Engineer: What is the target, and where does the binder sit on it? The binder is a nanobody, and both chains are numbered straight through from their first residue.
Target sequence: MRVEHRELARAIRCLPERFTDRLPDRALQRISIAASGGQWQQVLDDLIGSLHAHNQPVTAEERDQLRAALEALSLPTGPLHDLDMRH
Starting nanobody: QVQLVESGGGVVQAGGSLRLSCAASGSFSRIFFMAWYRQAPGNVRRLVAAILVPFNEINYEDSVRGRFTISRDNAENTVSLQMNSLKPEDTAIYYCNVLGKDARTGRKEESWGQGTQVTVSS

Analyst: The target is a DUF6189 family protein from Actinomadura, possibly one domain of it. The site is mostly helical. Leu8, Ala11, Ile12, Leu15, Ala68 and Ala72 offer a greasy surface, with charges around it: Glu7, Arg10, Asp64, Arg67 and Glu71. Loop residues Arg2, Glu4, His5 and Ser74 complete it. Structures and binding outcomes here are all computed; none is measured.

Engineer: Thinking about R107I/K108R for the binder, both in CDR3. Worth it?

Analyst: Probably not; a large drop in binding is predicted, so the starting design stays the incumbent. Arg107 has no steady target contact. Lys108 pairs with target Glu4 and hydrogen-bonds to the backbone of Arg2 and Ala72. Neither new residue gets a dependable placement. Arg108 keeps the positive charge, so charge alone doesn't explain the loss, and the pair can't be separated.

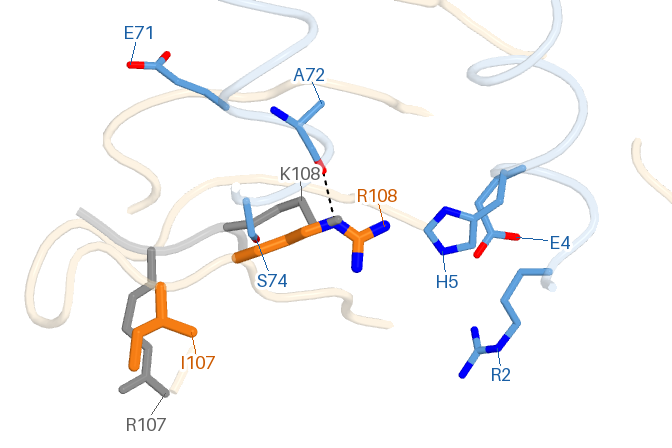
R107I/K108R in close-up, old side chains gray and new ones orange, with target residues Arg2, Glu4, His5, Glu71, Ala72 and Ser74 in blue. Dashes in these pictures mark polar contacts in a single prediction; the text counts only contacts that most of the models share.

Engineer: Sort R30S, in CDR1, into one of three bins: stronger binder, weaker binder, or no change.

Analyst: Weaker binder, by a wide predicted margin; the incumbent stands. Arg30 forms a salt bridge with target Glu71, despite sitting near the like-charged Arg67. The model finds no reliable pose for Ser30. Serine carries no charge, so losing the salt bridge is a likely reason.

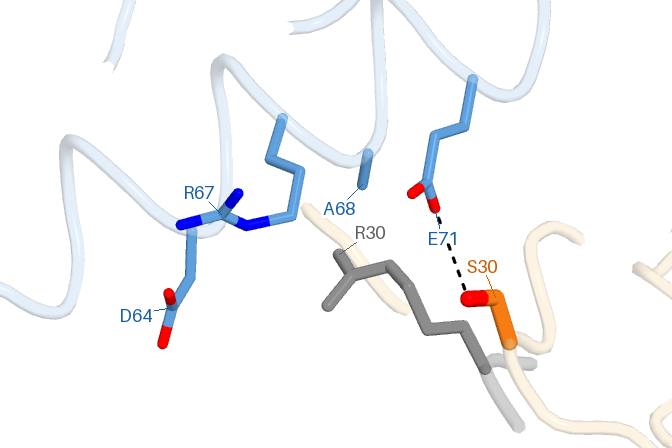
R30S in close-up, with target residues Asp64, Arg67, Ala68 and Glu71.

Engineer: Is it true, as my colleague thinks, that the E57R variant, changed in CDR2, binds the target more poorly than the incumbent?

Analyst: Yes, your colleague is right: predicted binding falls a long way, and E57R is not kept. Glu57 makes a salt bridge with target Arg10. Arg57 has no trustworthy pose, probably because it would set one positive charge against another.

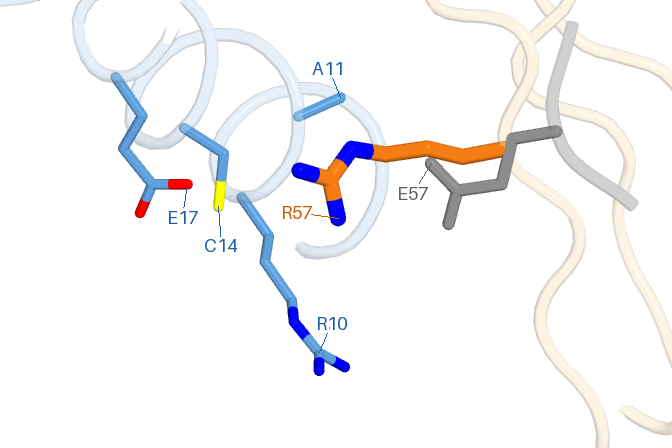
E57R in close-up, with target residues Arg10, Ala11, Cys14 and Glu17.

Engineer: Would you keep the L52I variant, also in CDR2, or drop it?

Analyst: Keep it; predicted binding improves greatly, and L52I joins the incumbent. Leu52 touches target Glu7, while Ile52 touches both Glu7 and Leu8. Nearby, Phe55 gives up Leu8 but gains Ile12 and Leu15, and Arg30 now also rests against Ala68. The wider nonpolar contact may help, though a swap this small doesn't obviously account for so large a gain.

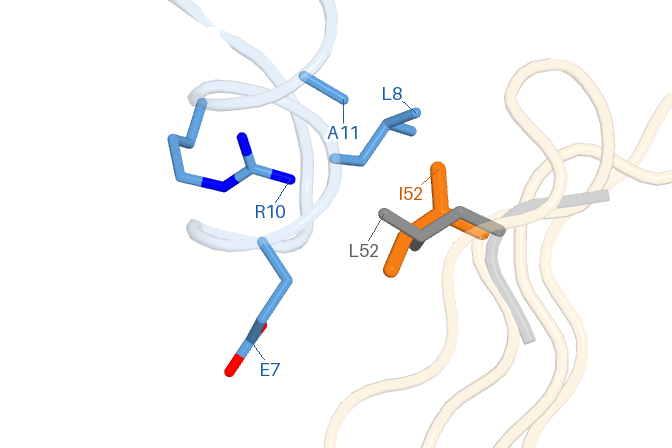
L52I in close-up, with target residues Glu7, Leu8, Arg10 and Ala11.

Engineer: After P54H, in CDR2, does the binder bind the target more or less avidly?

Analyst: Less avidly, it seems, and by a large predicted margin; Pro54 stays. Its backbone hydrogen-bonds to target Gln65, and its ring lies against Ala68. With His54 the prediction yields no pose worth trusting, so the contacts can't say what goes wrong.

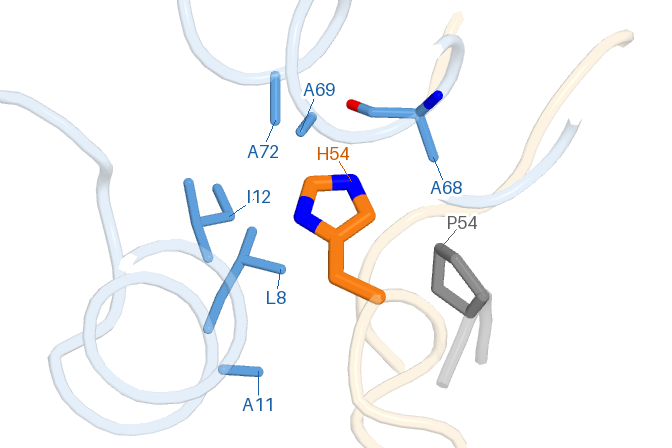
P54H, with the variant laid onto the earlier design's pose, near target residues Leu8, Ala11, Ile12, Ala68, Ala69 and Ala72.

Engineer: Thinking about F33L/P54V for the binder, one change in CDR1 and one in CDR2. Worth it?

Analyst: Probably not; binding is predicted to fall sharply, and neither change is carried forward. Phe33 contacts target His5; Leu33 keeps that and adds Glu7. Val54 still touches Ala68 but loses the backbone hydrogen bond to Gln65, and Arg30 loses its packing against Arg67 and Ala68. Those losses may contribute, but the step can't say which change is to blame.

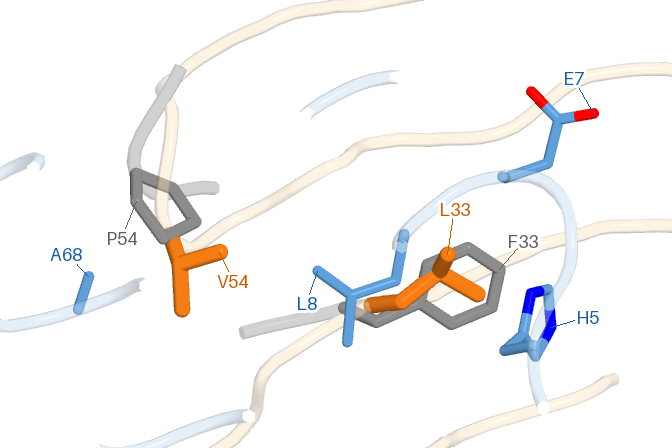
F33L/P54V in close-up, with target residues His5, Glu7, Leu8 and Ala68.

Engineer: Sort K101L, in CDR3, into one of the three bins.

Analyst: Stronger binder, the prediction says, and K101L joins L52I in the incumbent. Lys101 has a salt bridge with target Glu71 and also packs against it. Leu101 keeps only the packing. The salt bridge is evidently dispensable in the model, perhaps because a nonpolar side chain costs less to bury than a charged one.

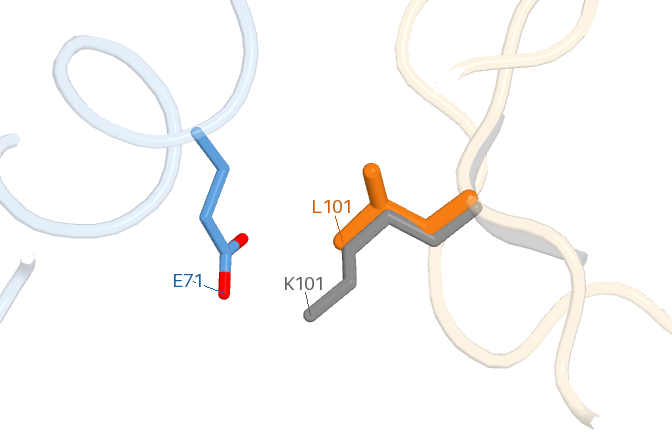
K101L in close-up, with target residue Glu71.

Engineer: Is it true, as my colleague thinks, that the D102S variant, one residue further along CDR3, binds more poorly than the incumbent?

Analyst: No, predicted binding is comparable, and the incumbent keeps Asp102. Neither Asp102 nor Ser102 has a steady target contact, which fits the flat result. Elsewhere, Asn59 gains a contact with target Glu7 while Arg30 loses one with Ala68.

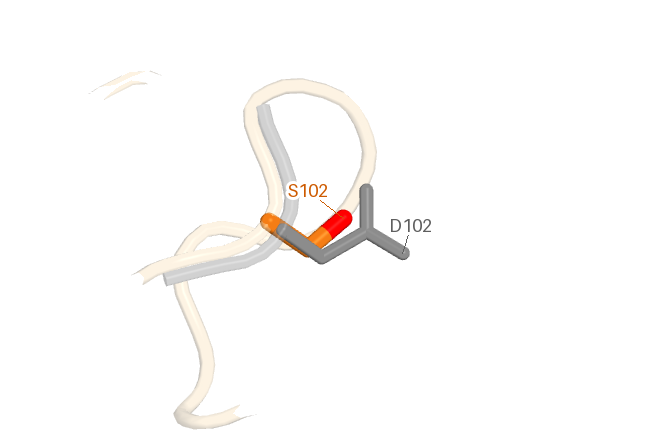
D102S in close-up, with no target residue near enough to be drawn.

Engineer: Would you keep the F32L/P54H variant, with changes in CDR1 and CDR2, or drop it?

Analyst: Keep it; binding is predicted to improve, and both changes enter the incumbent. Leu32 holds the same target contacts as Phe32: Ala68, Glu71 and Ala72. His54 gives up Pro54's backbone hydrogen bond to Gln65, but gains one to Asp64 and still packs against Ala68. That new polar contact may help. P54H fails by itself in an earlier background, before K101L is present, so its value seems to depend on its surroundings, and this step can't credit either change alone.

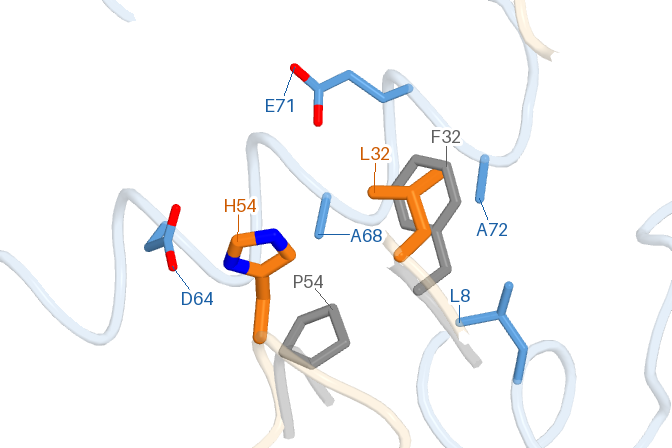
F32L/P54H in close-up, with target residues Leu8, Asp64, Ala68, Glu71 and Ala72.

Engineer: After E57I, does the binder bind the target more or less avidly?

Analyst: Far less avidly, it seems from the prediction; Glu57 stays. Its salt bridge with target Arg10 disappears, and Ile57 finds no steady contact to replace it. Isoleucine has no charge to offer Arg10, the likely reason, and the earlier arginine at 57 fails too.

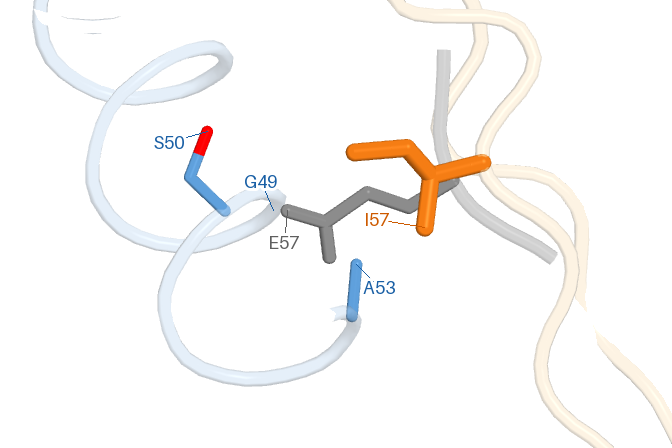
E57I, with the old binder laid onto the new pose, near target residues Gly49, Ser50 and Ala53.

Engineer: Thinking about N97D for the binder, in CDR3. Worth it?

Analyst: Probably not; a large loss of binding is predicted, and Asn97 remains. It hydrogen-bonds to target His5. Asp97 is similar in size but brings a negative charge, and the model gives it no convincing pose. The added charge is the natural suspect, though the contacts don't show how it does harm.

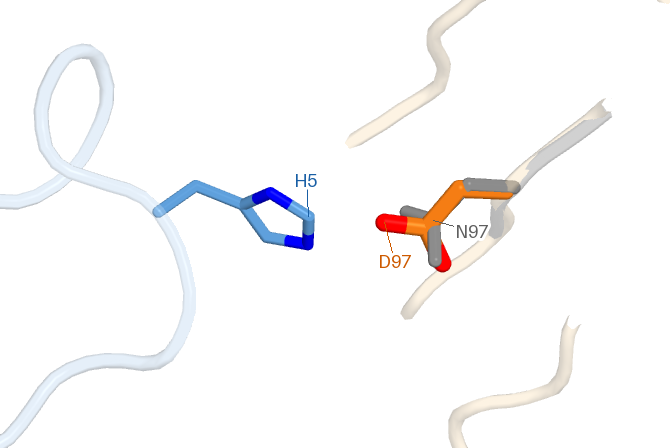
N97D, with the variant laid onto the earlier design's pose, near target residue His5.

Engineer: Sort L32R/F55L, one change in CDR1 and one in CDR2, into one of the three bins.

Analyst: Weaker binder, with a large predicted drop; the incumbent is unchanged. Leu32 lies against target Ala68, Glu71 and Ala72, and Phe55 against Ala11, Leu15 and Gln65. Neither replacement is placed with confidence. Arg32 would put a charge where a nonpolar side chain sits, which may hurt, but the share due to F55L is unknown.

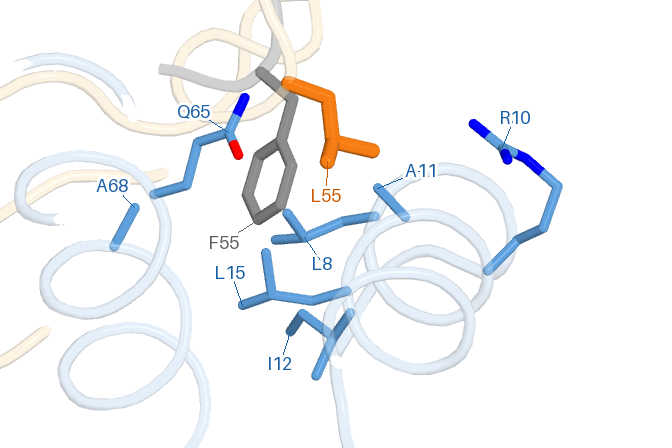
The F55L part of the double change, with the variant laid onto the earlier design's pose, near target residues Leu8, Arg10, Ala11, Ile12, Leu15, Gln65 and Ala68.

Engineer: Is it true, as my colleague thinks, that the K108D variant, in CDR3, binds more poorly than the incumbent?

Analyst: Yes, your colleague is right, and the predicted fall is large; Lys108 stays. Lys108 pairs with target Glu4 and hydrogen-bonds to the backbone of Ala72. Asp108 reverses the charge, so it can't pair with Glu4. The whole pose shifts, and Asp108 instead meets Arg10 in a salt bridge and touches Cys14.

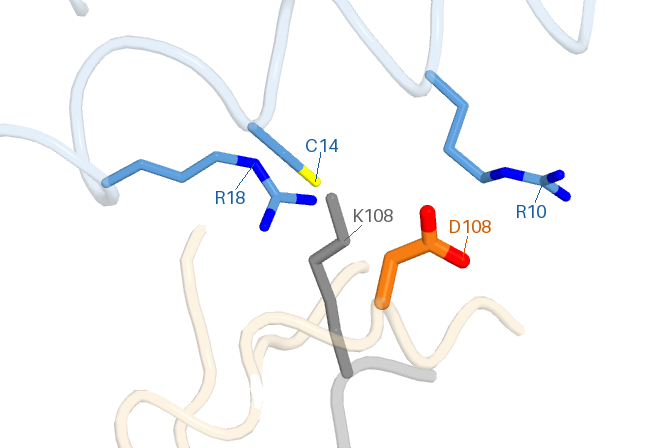
K108D, with the old binder laid onto the new pose, near target residues Arg10, Cys14 and Arg18.

Engineer: Would you keep the L101S variant, in CDR3, or drop it?

Analyst: Drop it; predicted binding suffers, and Leu101 stays. Ser101 still touches target Glu71 and even adds a hydrogen bond to it. That doesn't make up for the change, perhaps because serine is smaller and offers less nonpolar surface than leucine.

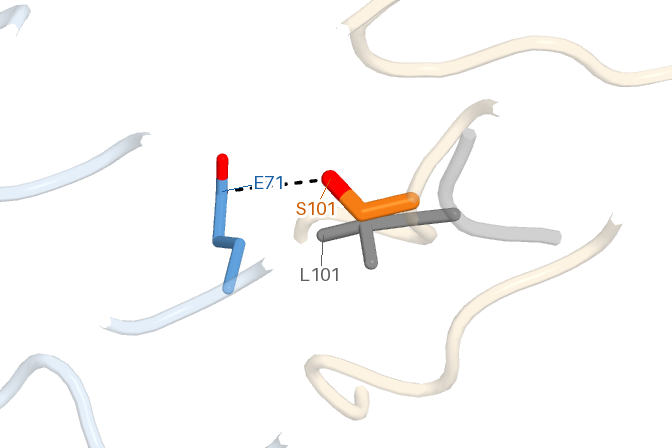
L101S in close-up, with target residue Glu71.

Engineer: After F33A/H54R, in CDR1 and CDR2, does the binder bind the target more or less avidly?

Analyst: Much less avidly, according to the prediction; both incumbent residues stay. Phe33 packs on target His5 and Leu8, while His54 hydrogen-bonds to Asp64 and touches Ala68. The model can't settle either new side chain. Alanine is far smaller than phenylalanine, so lost packing is plausible, but the two effects aren't separated.

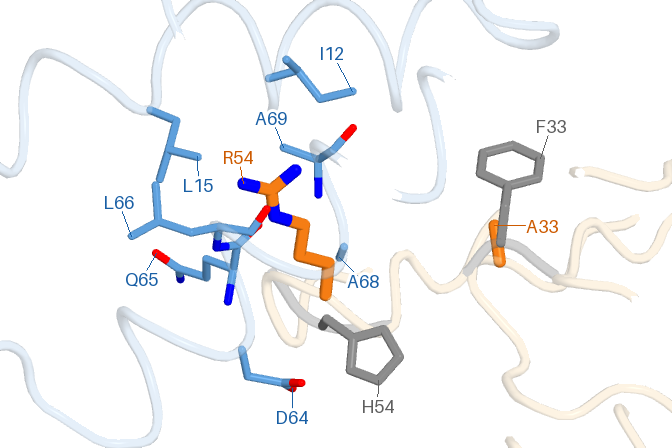
F33A/H54R, with the variant laid onto the earlier design's pose, near target residues Ile12, Leu15, Asp64, Gln65, Leu66, Ala68 and Ala69.

Engineer: Thinking about K108W for the binder, in CDR3. Worth it?

Analyst: Probably not; binding is predicted to drop steeply, and the incumbent holds. Trp108 is bulky and uncharged, so it can't replace the salt bridge between Lys108 and target Glu4. That probably matters, although without a credible pose its actual contacts are unknown.

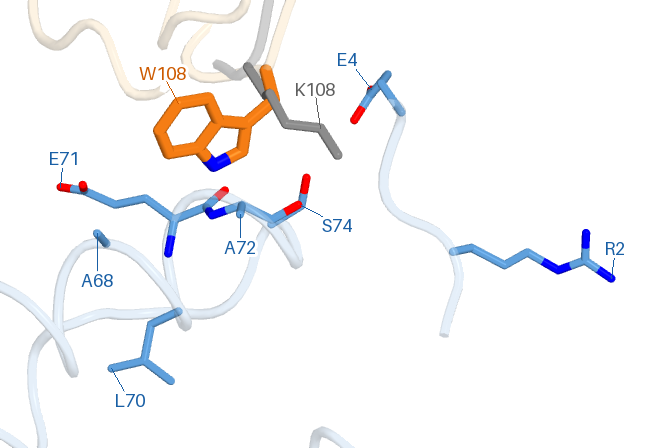
K108W, with the variant laid onto the earlier design's pose, near target residues Arg2, Glu4, Ala68, Leu70, Glu71, Ala72 and Ser74.

Engineer: Sort L32N/F33M, both in CDR1, into one of the three bins.

Analyst: Weaker binder, by a large predicted margin; neither change is kept. Leu32 covers target Ala68, Glu71 and Ala72, and Phe33 packs on His5 and Leu8. No firm pose emerges for the pair. Asn32 is polar where leucine is not, a possible cause, but F33M may share the blame.

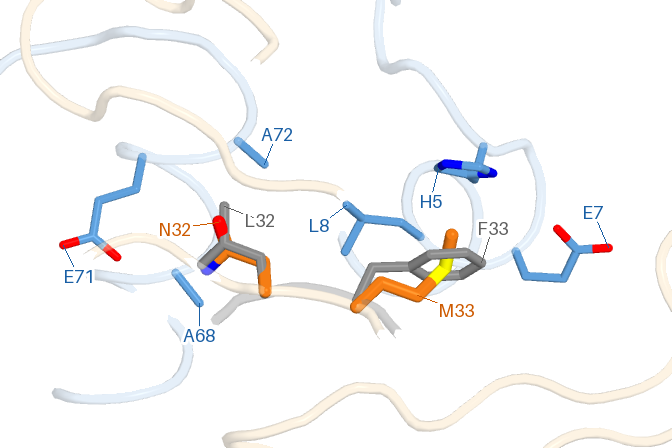
L32N/F33M, with the variant laid onto the earlier design's pose, near target residues His5, Glu7, Leu8, Ala68, Glu71 and Ala72.

Engineer: Is it true, as my colleague thinks, that the H54T variant, in CDR2, binds more poorly than the incumbent?

Analyst: Yes, your colleague is right: a large loss is predicted, and His54 stays. Thr54 keeps contact with target Ala68 and regains a backbone hydrogen bond to Gln65, but loses the hydrogen bond and packing to Asp64. In this background, the Asp64 contact looks like the one that counts.

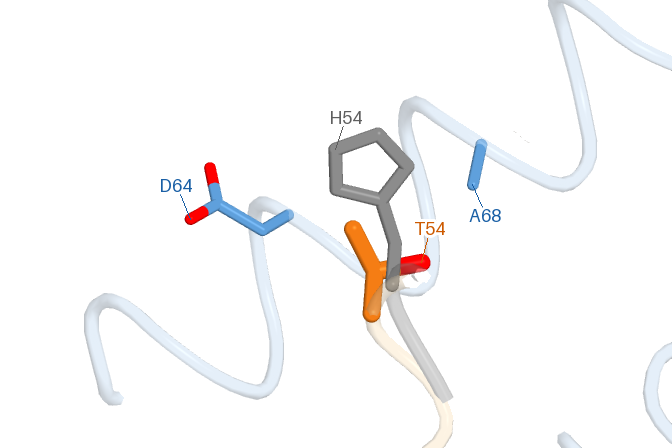
H54T in close-up, with target residues Asp64 and Ala68.

Engineer: Would you keep the N97S variant, in CDR3, or drop it?

Analyst: Either way; predicted binding doesn't shift, and the incumbent keeps Asn97. Ser97 makes only a marginal contact with target His5, losing Asn97's hydrogen bond. Phe33 gains contact with Glu7 and Leu99 with His5, which may compensate.

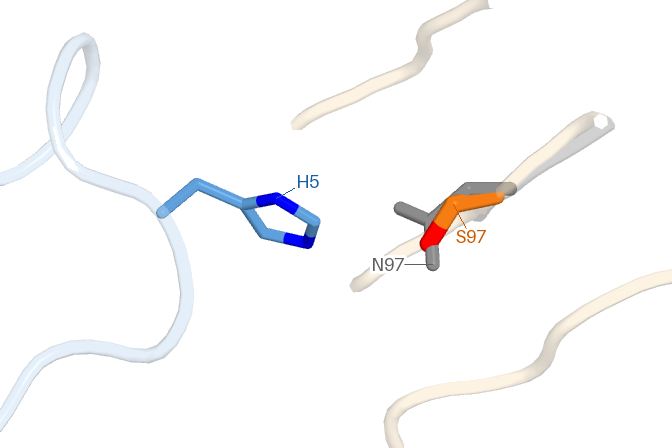
N97S in close-up, with target residue His5.

Engineer: Which design comes out on top, and what does it carry?

Analyst: The incumbent does, with F32L, L52I, P54H and K101L. Its predicted binding is far stronger than the starting design's, and its modelled interface is confident.
Best design: QVQLVESGGGVVQAGGSLRLSCAASGSFSRILFMAWYRQAPGNVRRLVAAIIVHFNEINYEDSVRGRFTISRDNAENTVSLQMNSLKPEDTAIYYCNVLGLDARTGRKEESWGQGTQVTVSS

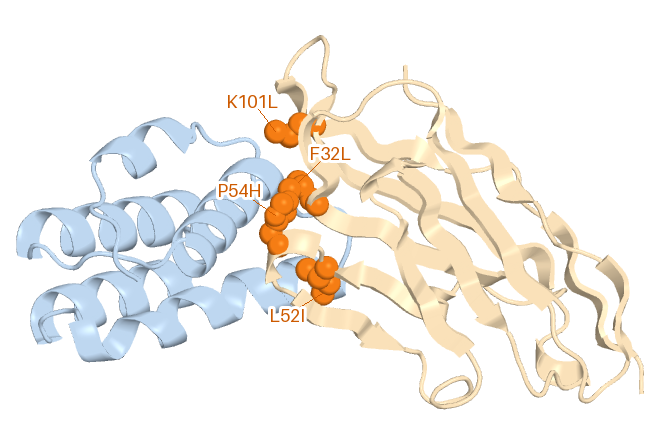
The whole final complex, target pale blue and binder pale orange, with the side chains that differ from the start shown as orange spheres.

Engineer: So what does this target want from a binder?

Analyst: The predictions favor matched charges around a nonpolar middle. Keep Arg30 for target Glu71 and Glu57 for Arg10; every replacement tried at either position fails badly. Keep Lys108 for Glu4: aspartate and tryptophan both fail, and arginine fails too, though only alongside R107I.

In the middle, use Ile52 against Glu7 and Leu8, and Leu101 against Glu71, where leucine outdoes both lysine and serine. Leu32 works beside Ala68 and Ala72; arginine and asparagine there appear only in failed pairs. Phe33 and Phe55 are best left alone, but more cautiously, since their replacements are never tested singly.

Position 54 depends on its background. Histidine reaching Asp64 suits the final design, where threonine fails, yet the same histidine fails in an earlier one. At 97, asparagine and serine serve equally near His5, while aspartate should be avoided. Position 102 tolerates serine and carries little of the interface.